We start with a nanobody that sits against its target, an HTH merR-type domain-containing protein, using all three of its CDR loops. Every structure and outcome we discuss is computed, and none is measured by experiment.

Here is the target: MYTISEVAKLLGVSTHTLRYYEKENILIANRDANGNRLYEESHIKWLQFVMKLKQTQMPIAKIREYARLYLEGEHTTESRLQLLENHRKSIRTQRENLEITEKMLENKIIAYKDSLESK

And here is the starting design: QVQLVESGGALVQPGGSLRLSCAASGFTVRRSAMLWYRQAPGKEREWVAGILPLTDSTKYEDSVKGRFTISRDDARNTVYLQMNSLKPEDTAVYYCAKKAADPFGPSKYYWGQGTQVTVSS

Co-folded model of the target and the binder:
Amino acid sequence: MYTISEVAKLLGVSTHTLRYYEKENILIANRDANGNRLYEESHIKWLQFVMKLKQTQMPIAKIREYARLYLEGEHTTESRLQLLENHRKSIRTQRENLEITEKMLENKIIAYKDSLESK
Amino acid sequence: QVQLVESGGALVQPGGSLRLSCAASGFTVRRSAMLWYRQAPGKEREWVAGILPLTDSTKYEDSVKGRFTISRDDARNTVYLQMNSLKPEDTAVYYCAKKAADPFGPSKYYWGQGTQVTVSS
């Protein structure tokens, strides 16, 4: 079991971020007898996944929907799969756009280097 | 050391009622997704009902809607399944389950030992 401070340090996020995820029902921490938050290893794995989804611009509402469906049980497996497949398509589009942008930037860099060599 | 202990399974007549209990230890039921599953002889385990953490939001498999009610008692750390208008098709071993918080891998559940419910004339 981990405290909120230990999880924040482990994941490189603020305790404020962890409280926000709980407020949004993305994560429900355990509580000790004094009401302090306690986290299991499974909570940490889930948080790492959520952070990657956010990094790739999955909307918070979709992350919340996925978390809710997961907790409802196995009968929601197809719905959860569809959410992840849609996001995978989004990631592919992001990668393709980054690739296009990199090529445009490279051409610009080449043009500047050629200009400097001519002078 | 998550533990779930079901009780209350019995032989009942069609149309009867029964309340199953699931005593939990090693975690807090209010902060967990708690579920009931059942397994009839020769069949796969199937989801019956669930209660979401914190919010008392409940979900039911279509064949039990209006007949079964899942609830929890936070003070006793116990989950209940109230079963009304029981049918022979409800005959099964009933399992209490806690959903693990790790959706990254295969779905993981913590299971109780089960309690037998038999509905027959």

We number each chain sequentially, without an antibody scheme. In CDR1, the binder's R31 forms a salt bridge with target E22. In CDR2, L52 rests on target L71, and P53 and L54 on target I28. CDR3 lays P103 and F104 against an aromatic patch on the target's helices, made of W46, F49 and Y70, while the binder's K99, S107 and Y109 gather around target E74. This design is the current lead.

## Step 1: D102F/S107G

The model says D102F/S107G weakens the interface. The binder's D102 had a backbone hydrogen bond to target Y70, and S107 bonded to target E74. Glycine removes that serine's hydroxyl, but the variant cannot be placed reliably, so the cause is uncertain.

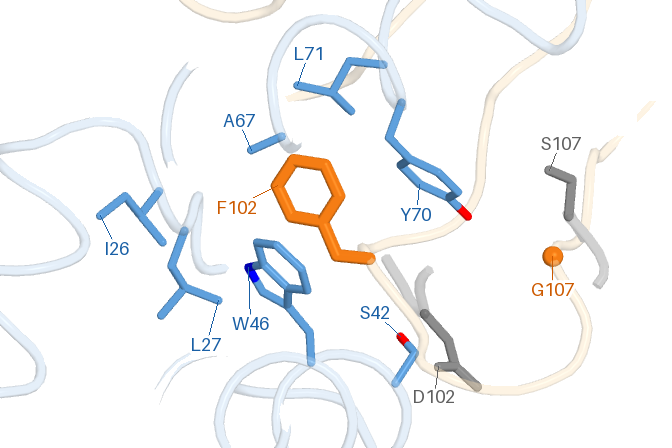
D102F/S107G near target W46, A67 and Y70, with old side chains in gray, new ones in orange and target residues in blue. Dashes in these pictures mark polar contacts in a single prediction; the text follows the consensus of the predictions, so the two can differ.

## Step 2: R31T/L54M

Next we flag R31T/L54M, predicted to be looser than the current lead. There is no dependable pose, but threonine cannot reproduce the arginine's salt bridge with target E22, and methionine may fit target I28 differently from leucine.

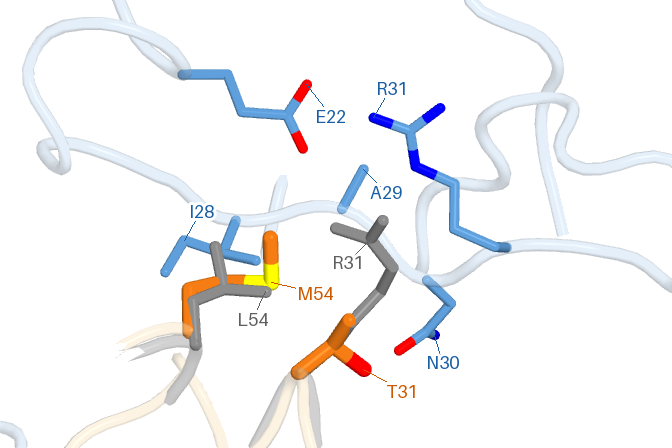
R31T/L54M beside target E22, I28 and N30.

## Step 3: L54K/F104R/Y109N

What L54K/F104R/Y109N does, basically, is sharply reduce predicted binding. Charges replace hydrophobic side chains that lay on target I28 and F49, and the tyrosine bonding to target E74 goes. The new contacts are unknown, though charge against nonpolar surface is plausibly costly.

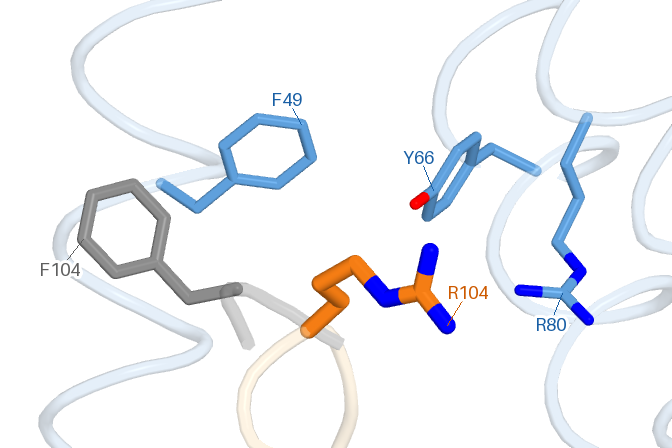
F104R with target F49, Y66 and R80.

## Step 4: L35T/K99W/P103L

The change is L35T/K99W/P103L, and the modelled hold on the target is much looser, with no trustworthy pose. The binder's L35 only grazed the target, whereas K99 paired with target E74 and P103 nestled against target W46 and Y70. We can suspect the CDR3 substitutions, but cannot separate them.

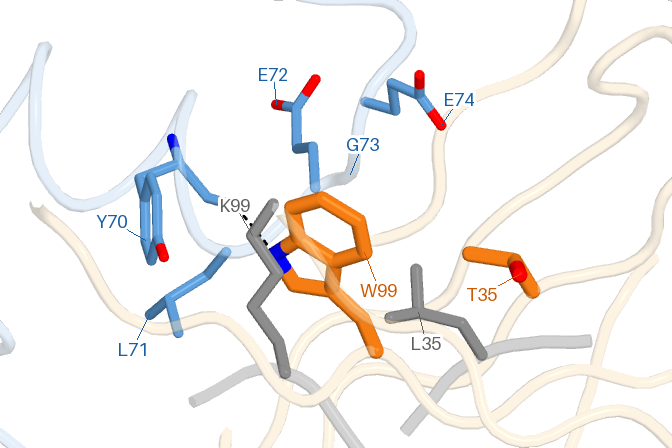
K99W and L35T near target Y70, L71 and E74.

## Step 5: A33K/S107A

For this complex, A33K/S107A is predicted to be a strongly affinity-reducing change. A long, charged lysine may not fit where alanine met target L71, and the hydroxyl bonding to target E74 disappears. Without a reliable structure, that remains inference.

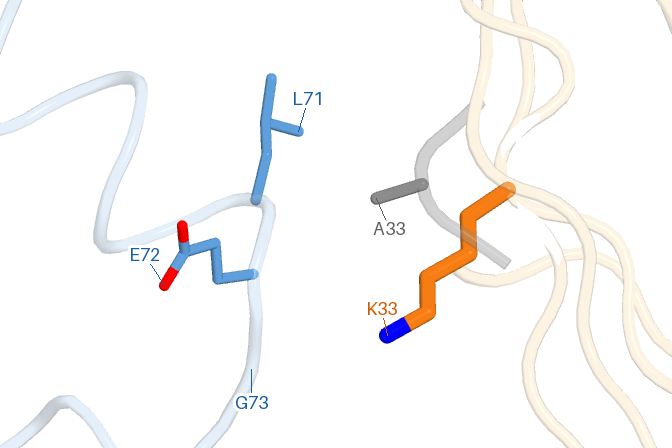
A33K beside target L71, E72 and G73.

## Step 6: K99L/A101G/Y109N

With K99L/A101G/Y109N on the binder, computed binding is down against the current lead. The pose is unresolved, but the variant gives up two side chains that engaged target E74 and the methyl group beside target H43. We keep the starting design.

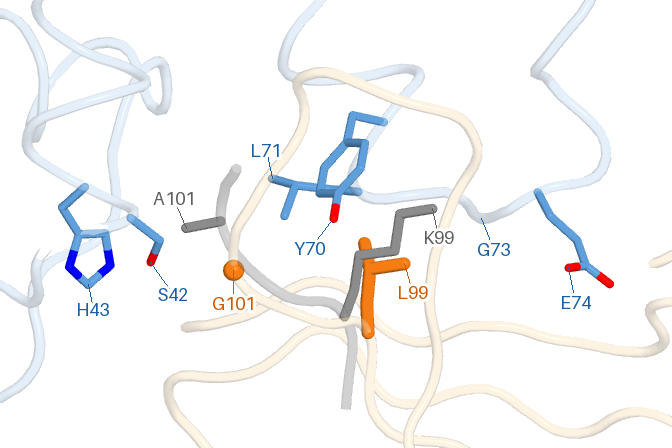
K99L and A101G among target H43, Y70, L71 and E74.

## Step 7: D102Y/S107R

The model says D102Y/S107R strengthens the interface. Where aspartate offered a backbone bond, the binder's Y102 lies against target L27, S42, H43, W46 and A67 and hydrogen-bonds to the backbone of target I28. The new R107 loses serine's bond to target E74 and finds no lasting partner. The binder also shifts, bringing its T28 and S32 onto target N30. The broader packing may help, though neither substitution is tested alone. This becomes the current lead.

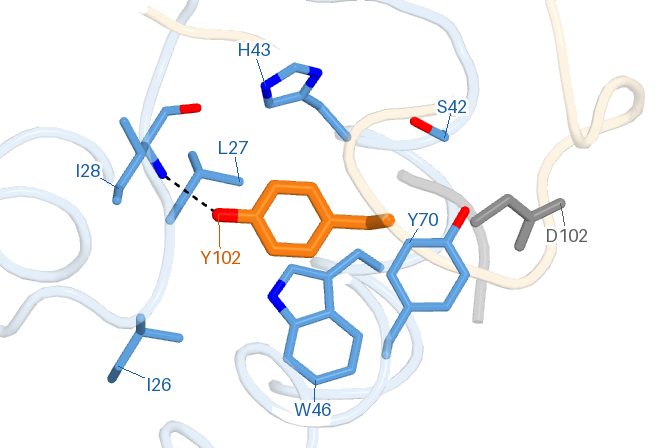
D102Y among target L27, I28, S42, H43 and W46.

## Step 8: Y102T/F104Y/Y109R

Now we flag Y102T/F104Y/Y109R, expected to be tighter than the current lead. The pose moves again, and the smaller T102 stays against target H43 and W46. The binder's Y104 keeps target W46 and F49 while reaching S42 and K45. Its Y109 had been only brushing target E74, and arginine now forms a salt bridge there, a plausible benefit of matching charges. We carry all three forward.

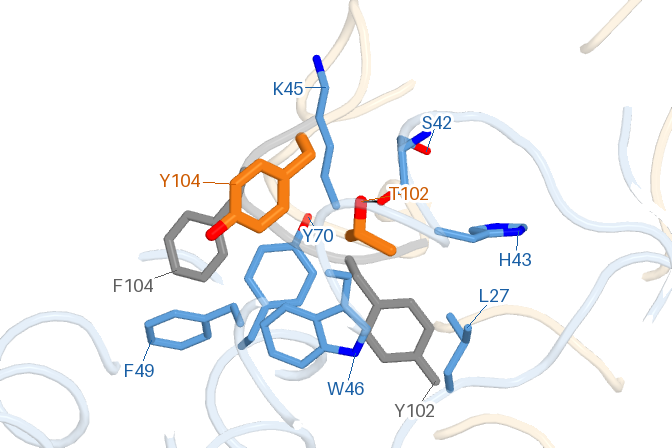
Y102T and F104Y against target S42, H43, W46 and F49.

## Step 9: R31Q/T102W/Y104W

What R31Q/T102W/Y104W does is greatly reduce predicted binding, leaving no credible pose. Glutamine lacks the charge that paired with target E22, and two tryptophans may crowd target W46, which both earlier side chains touched.

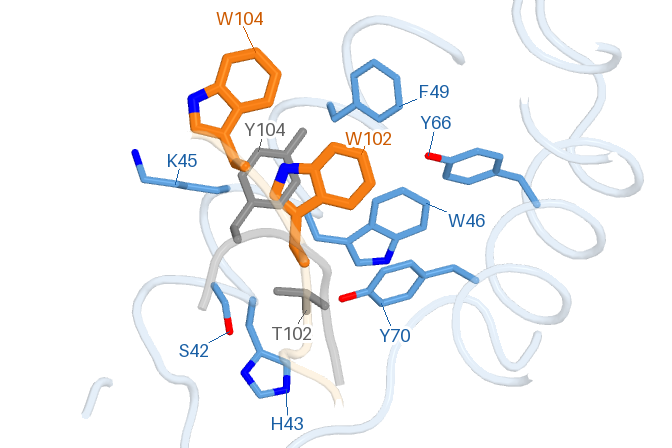
T102W and Y104W around target H43, W46 and F49.

## Step 10: L52F/P103G/G105A

The change is L52F/P103G/G105A, and the computed hold is far looser. In a shifted pose, the binder's F52 still meets target L71, while position 105 makes little contact before or after. Glycine at 103 bonds to target Y66 through the backbone but loses proline's packing on target W46 and Y70. Losing that rigid ring is a reasonable suspect.

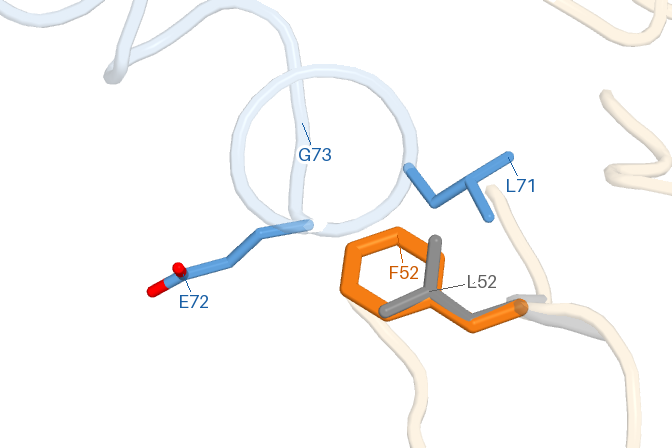
L52F near target L71, E72 and G73, with the old binder laid onto the new pose.

## Step 11: K59S/T102V

For this complex, K59S/T102V is modelled as strongly affinity-reducing. Serine drops the lysine's contact with target E72, although it also removes a positive charge near target R68. Valine packs much as threonine did, but cannot make its hydrogen bond to the backbone of target S42. Either loss could matter.

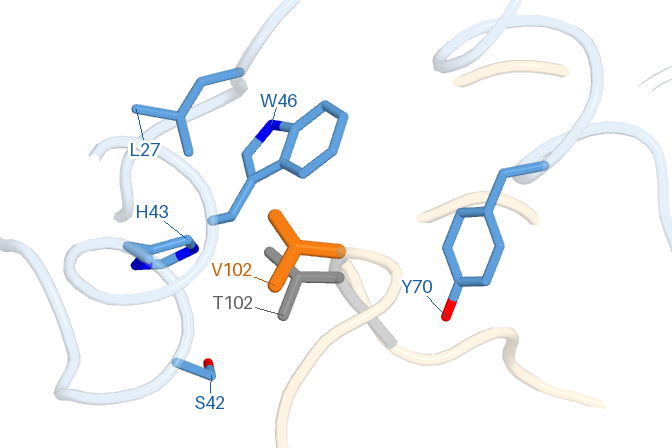
T102V beside target S42, H43 and W46.

## Step 12: K99Q/P103A/Y104F

With K99Q/P103A/Y104F on the binder, predicted binding is far down, and the new contacts are uncertain. The old residues covered target W46, F49, Y70 and L71. Phenylalanine served at 104 in earlier leads, so suspicion leans toward the lost proline or the glutamine.

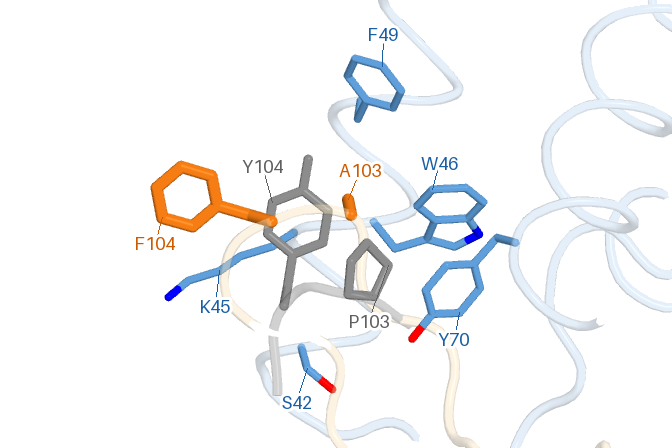
Y104F and P103A near target W46, F49 and Y70, with the variant laid onto the earlier design's pose.

## Step 13: K99L/T102D/Y104S

The model says K99L/T102D/Y104S strengthens the interface. Leucine keeps the lysine's contacts with target Y70 and L71, and its hydrocarbon side chain may suit them, although it also appeared in the unfavorable step 6. Aspartate lies against target S42 and W46, and serine still reaches target W46 and F49. These local contacts hardly explain the gain. But the binder also resettles, with its T28 back on target N30 and its R107 salt-bridged to target E74. This becomes the current lead.

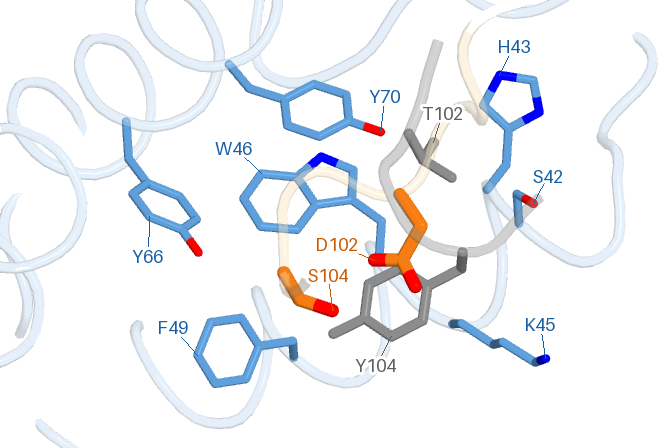
T102D and Y104S against target S42, W46 and F49.

## Step 14: A101T/R107S

We flag A101T/R107S as much looser in the prediction. Threonine keeps alanine's contact with target H43 and adds a hydrogen bond to target S42. Serine, however, gives up arginine's salt bridge to target E74 and its bond to the backbone of target Y70. That seems the likelier cost, along with the binder's T28 coming away from the target.

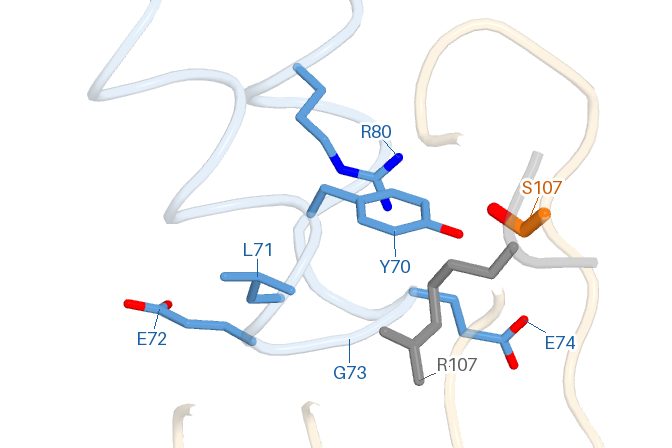
R107S near target Y70, G73, E74 and R80.

## Step 15: A101G/R109N

What A101G/R109N does is cut computed binding steeply. Glycine loses alanine's contact with target H43, and neutral asparagine only skims target E74, where arginine made a salt bridge. Both losses may contribute, and the binder's T28 again lets go.

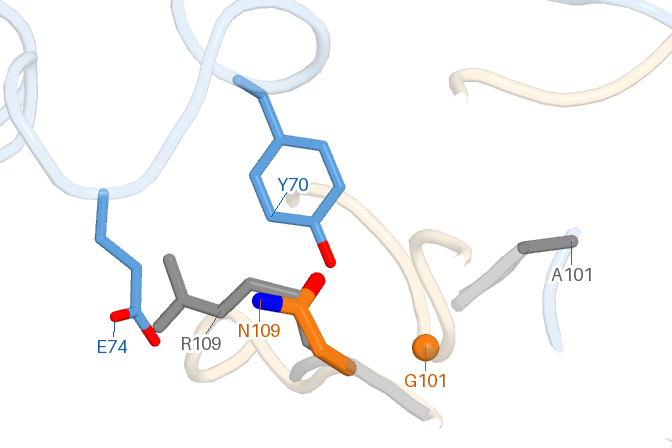
A101G/R109N near target Y70 and E74, with the old binder laid onto the new pose.

## Step 16: L54F/P103L/R109Y

The change is L54F/P103L/R109Y, and the predicted hold is looser. Phenylalanine still rests on target I28, and leucine preserves most of proline's contacts. Tyrosine, though, finds no stable partner, so the missing salt bridge to target E74 is the most visible candidate.

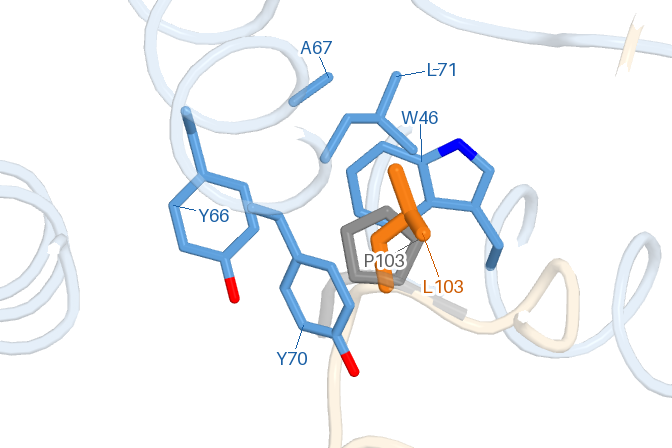
P103L among target W46, Y66, A67 and Y70.

## Step 17: L54F/A100S/R107T

For this complex, L54F/A100S/R107T is predicted to reduce affinity greatly. The binder's L54 touched target I28, and its A100 made a backbone bond to target Y70. We have no secure pose, but threonine has neither the reach nor the charge that arginine brought to target E74.

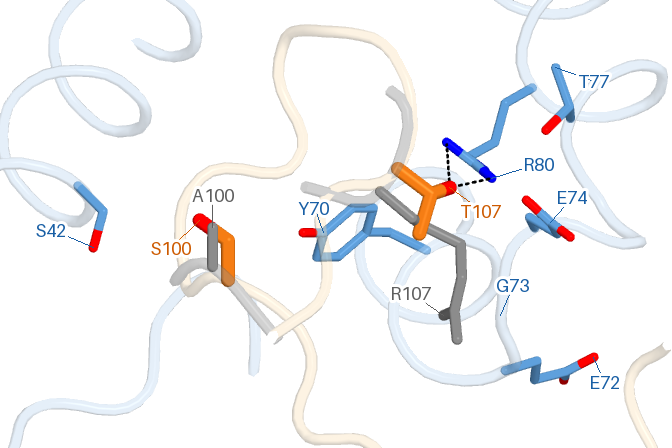
R107T and A100S near target Y70, G73 and E74.

## What the predictions favor

The best design is the lead from step 13, which differs from the start by K99L/F104S/S107R/Y109R. Its predicted binding is far better than the start's, and its interface is modelled with moderate confidence.

Here is its sequence: QVQLVESGGALVQPGGSLRLSCAASGFTVRRSAMLWYRQAPGKEREWVAGILPLTDSTKYEDSVKGRFTISRDDARNTVYLQMNSLKPEDTAVYYCAKLAADPSGPRKRYWGQGTQVTVSS

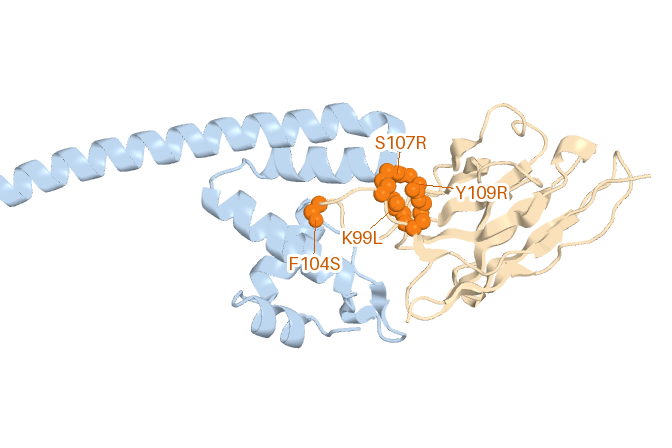
The whole final complex, with the target in pale blue, the binder in pale orange and side chains that differ from the start as orange spheres.

So what does this target want? Substitutions always came in groups, so our answer is an inference. The predictions favor long, positive side chains around target E74, supplied by the binder's R107 and R109. They favor nonpolar packing on the helices, with binder P103 against target W46 and Y70, L99 against target Y70 and L71, and A101 beside target H43. Binder positions 102 and 104 accept several side chains, and neither has to be aromatic.

Outside CDR3, the favored design keeps binder R31 paired with target E22, K59 paired with target E72, T28 bonded to target N30, and a hydrophobic CDR2 over target I28 and L71. The predictions argue against removing the arginines once they engage target E74, replacing the binder's proline at 103, or putting positive charge at its positions 33, 54 and 104, which face nonpolar parts of the target.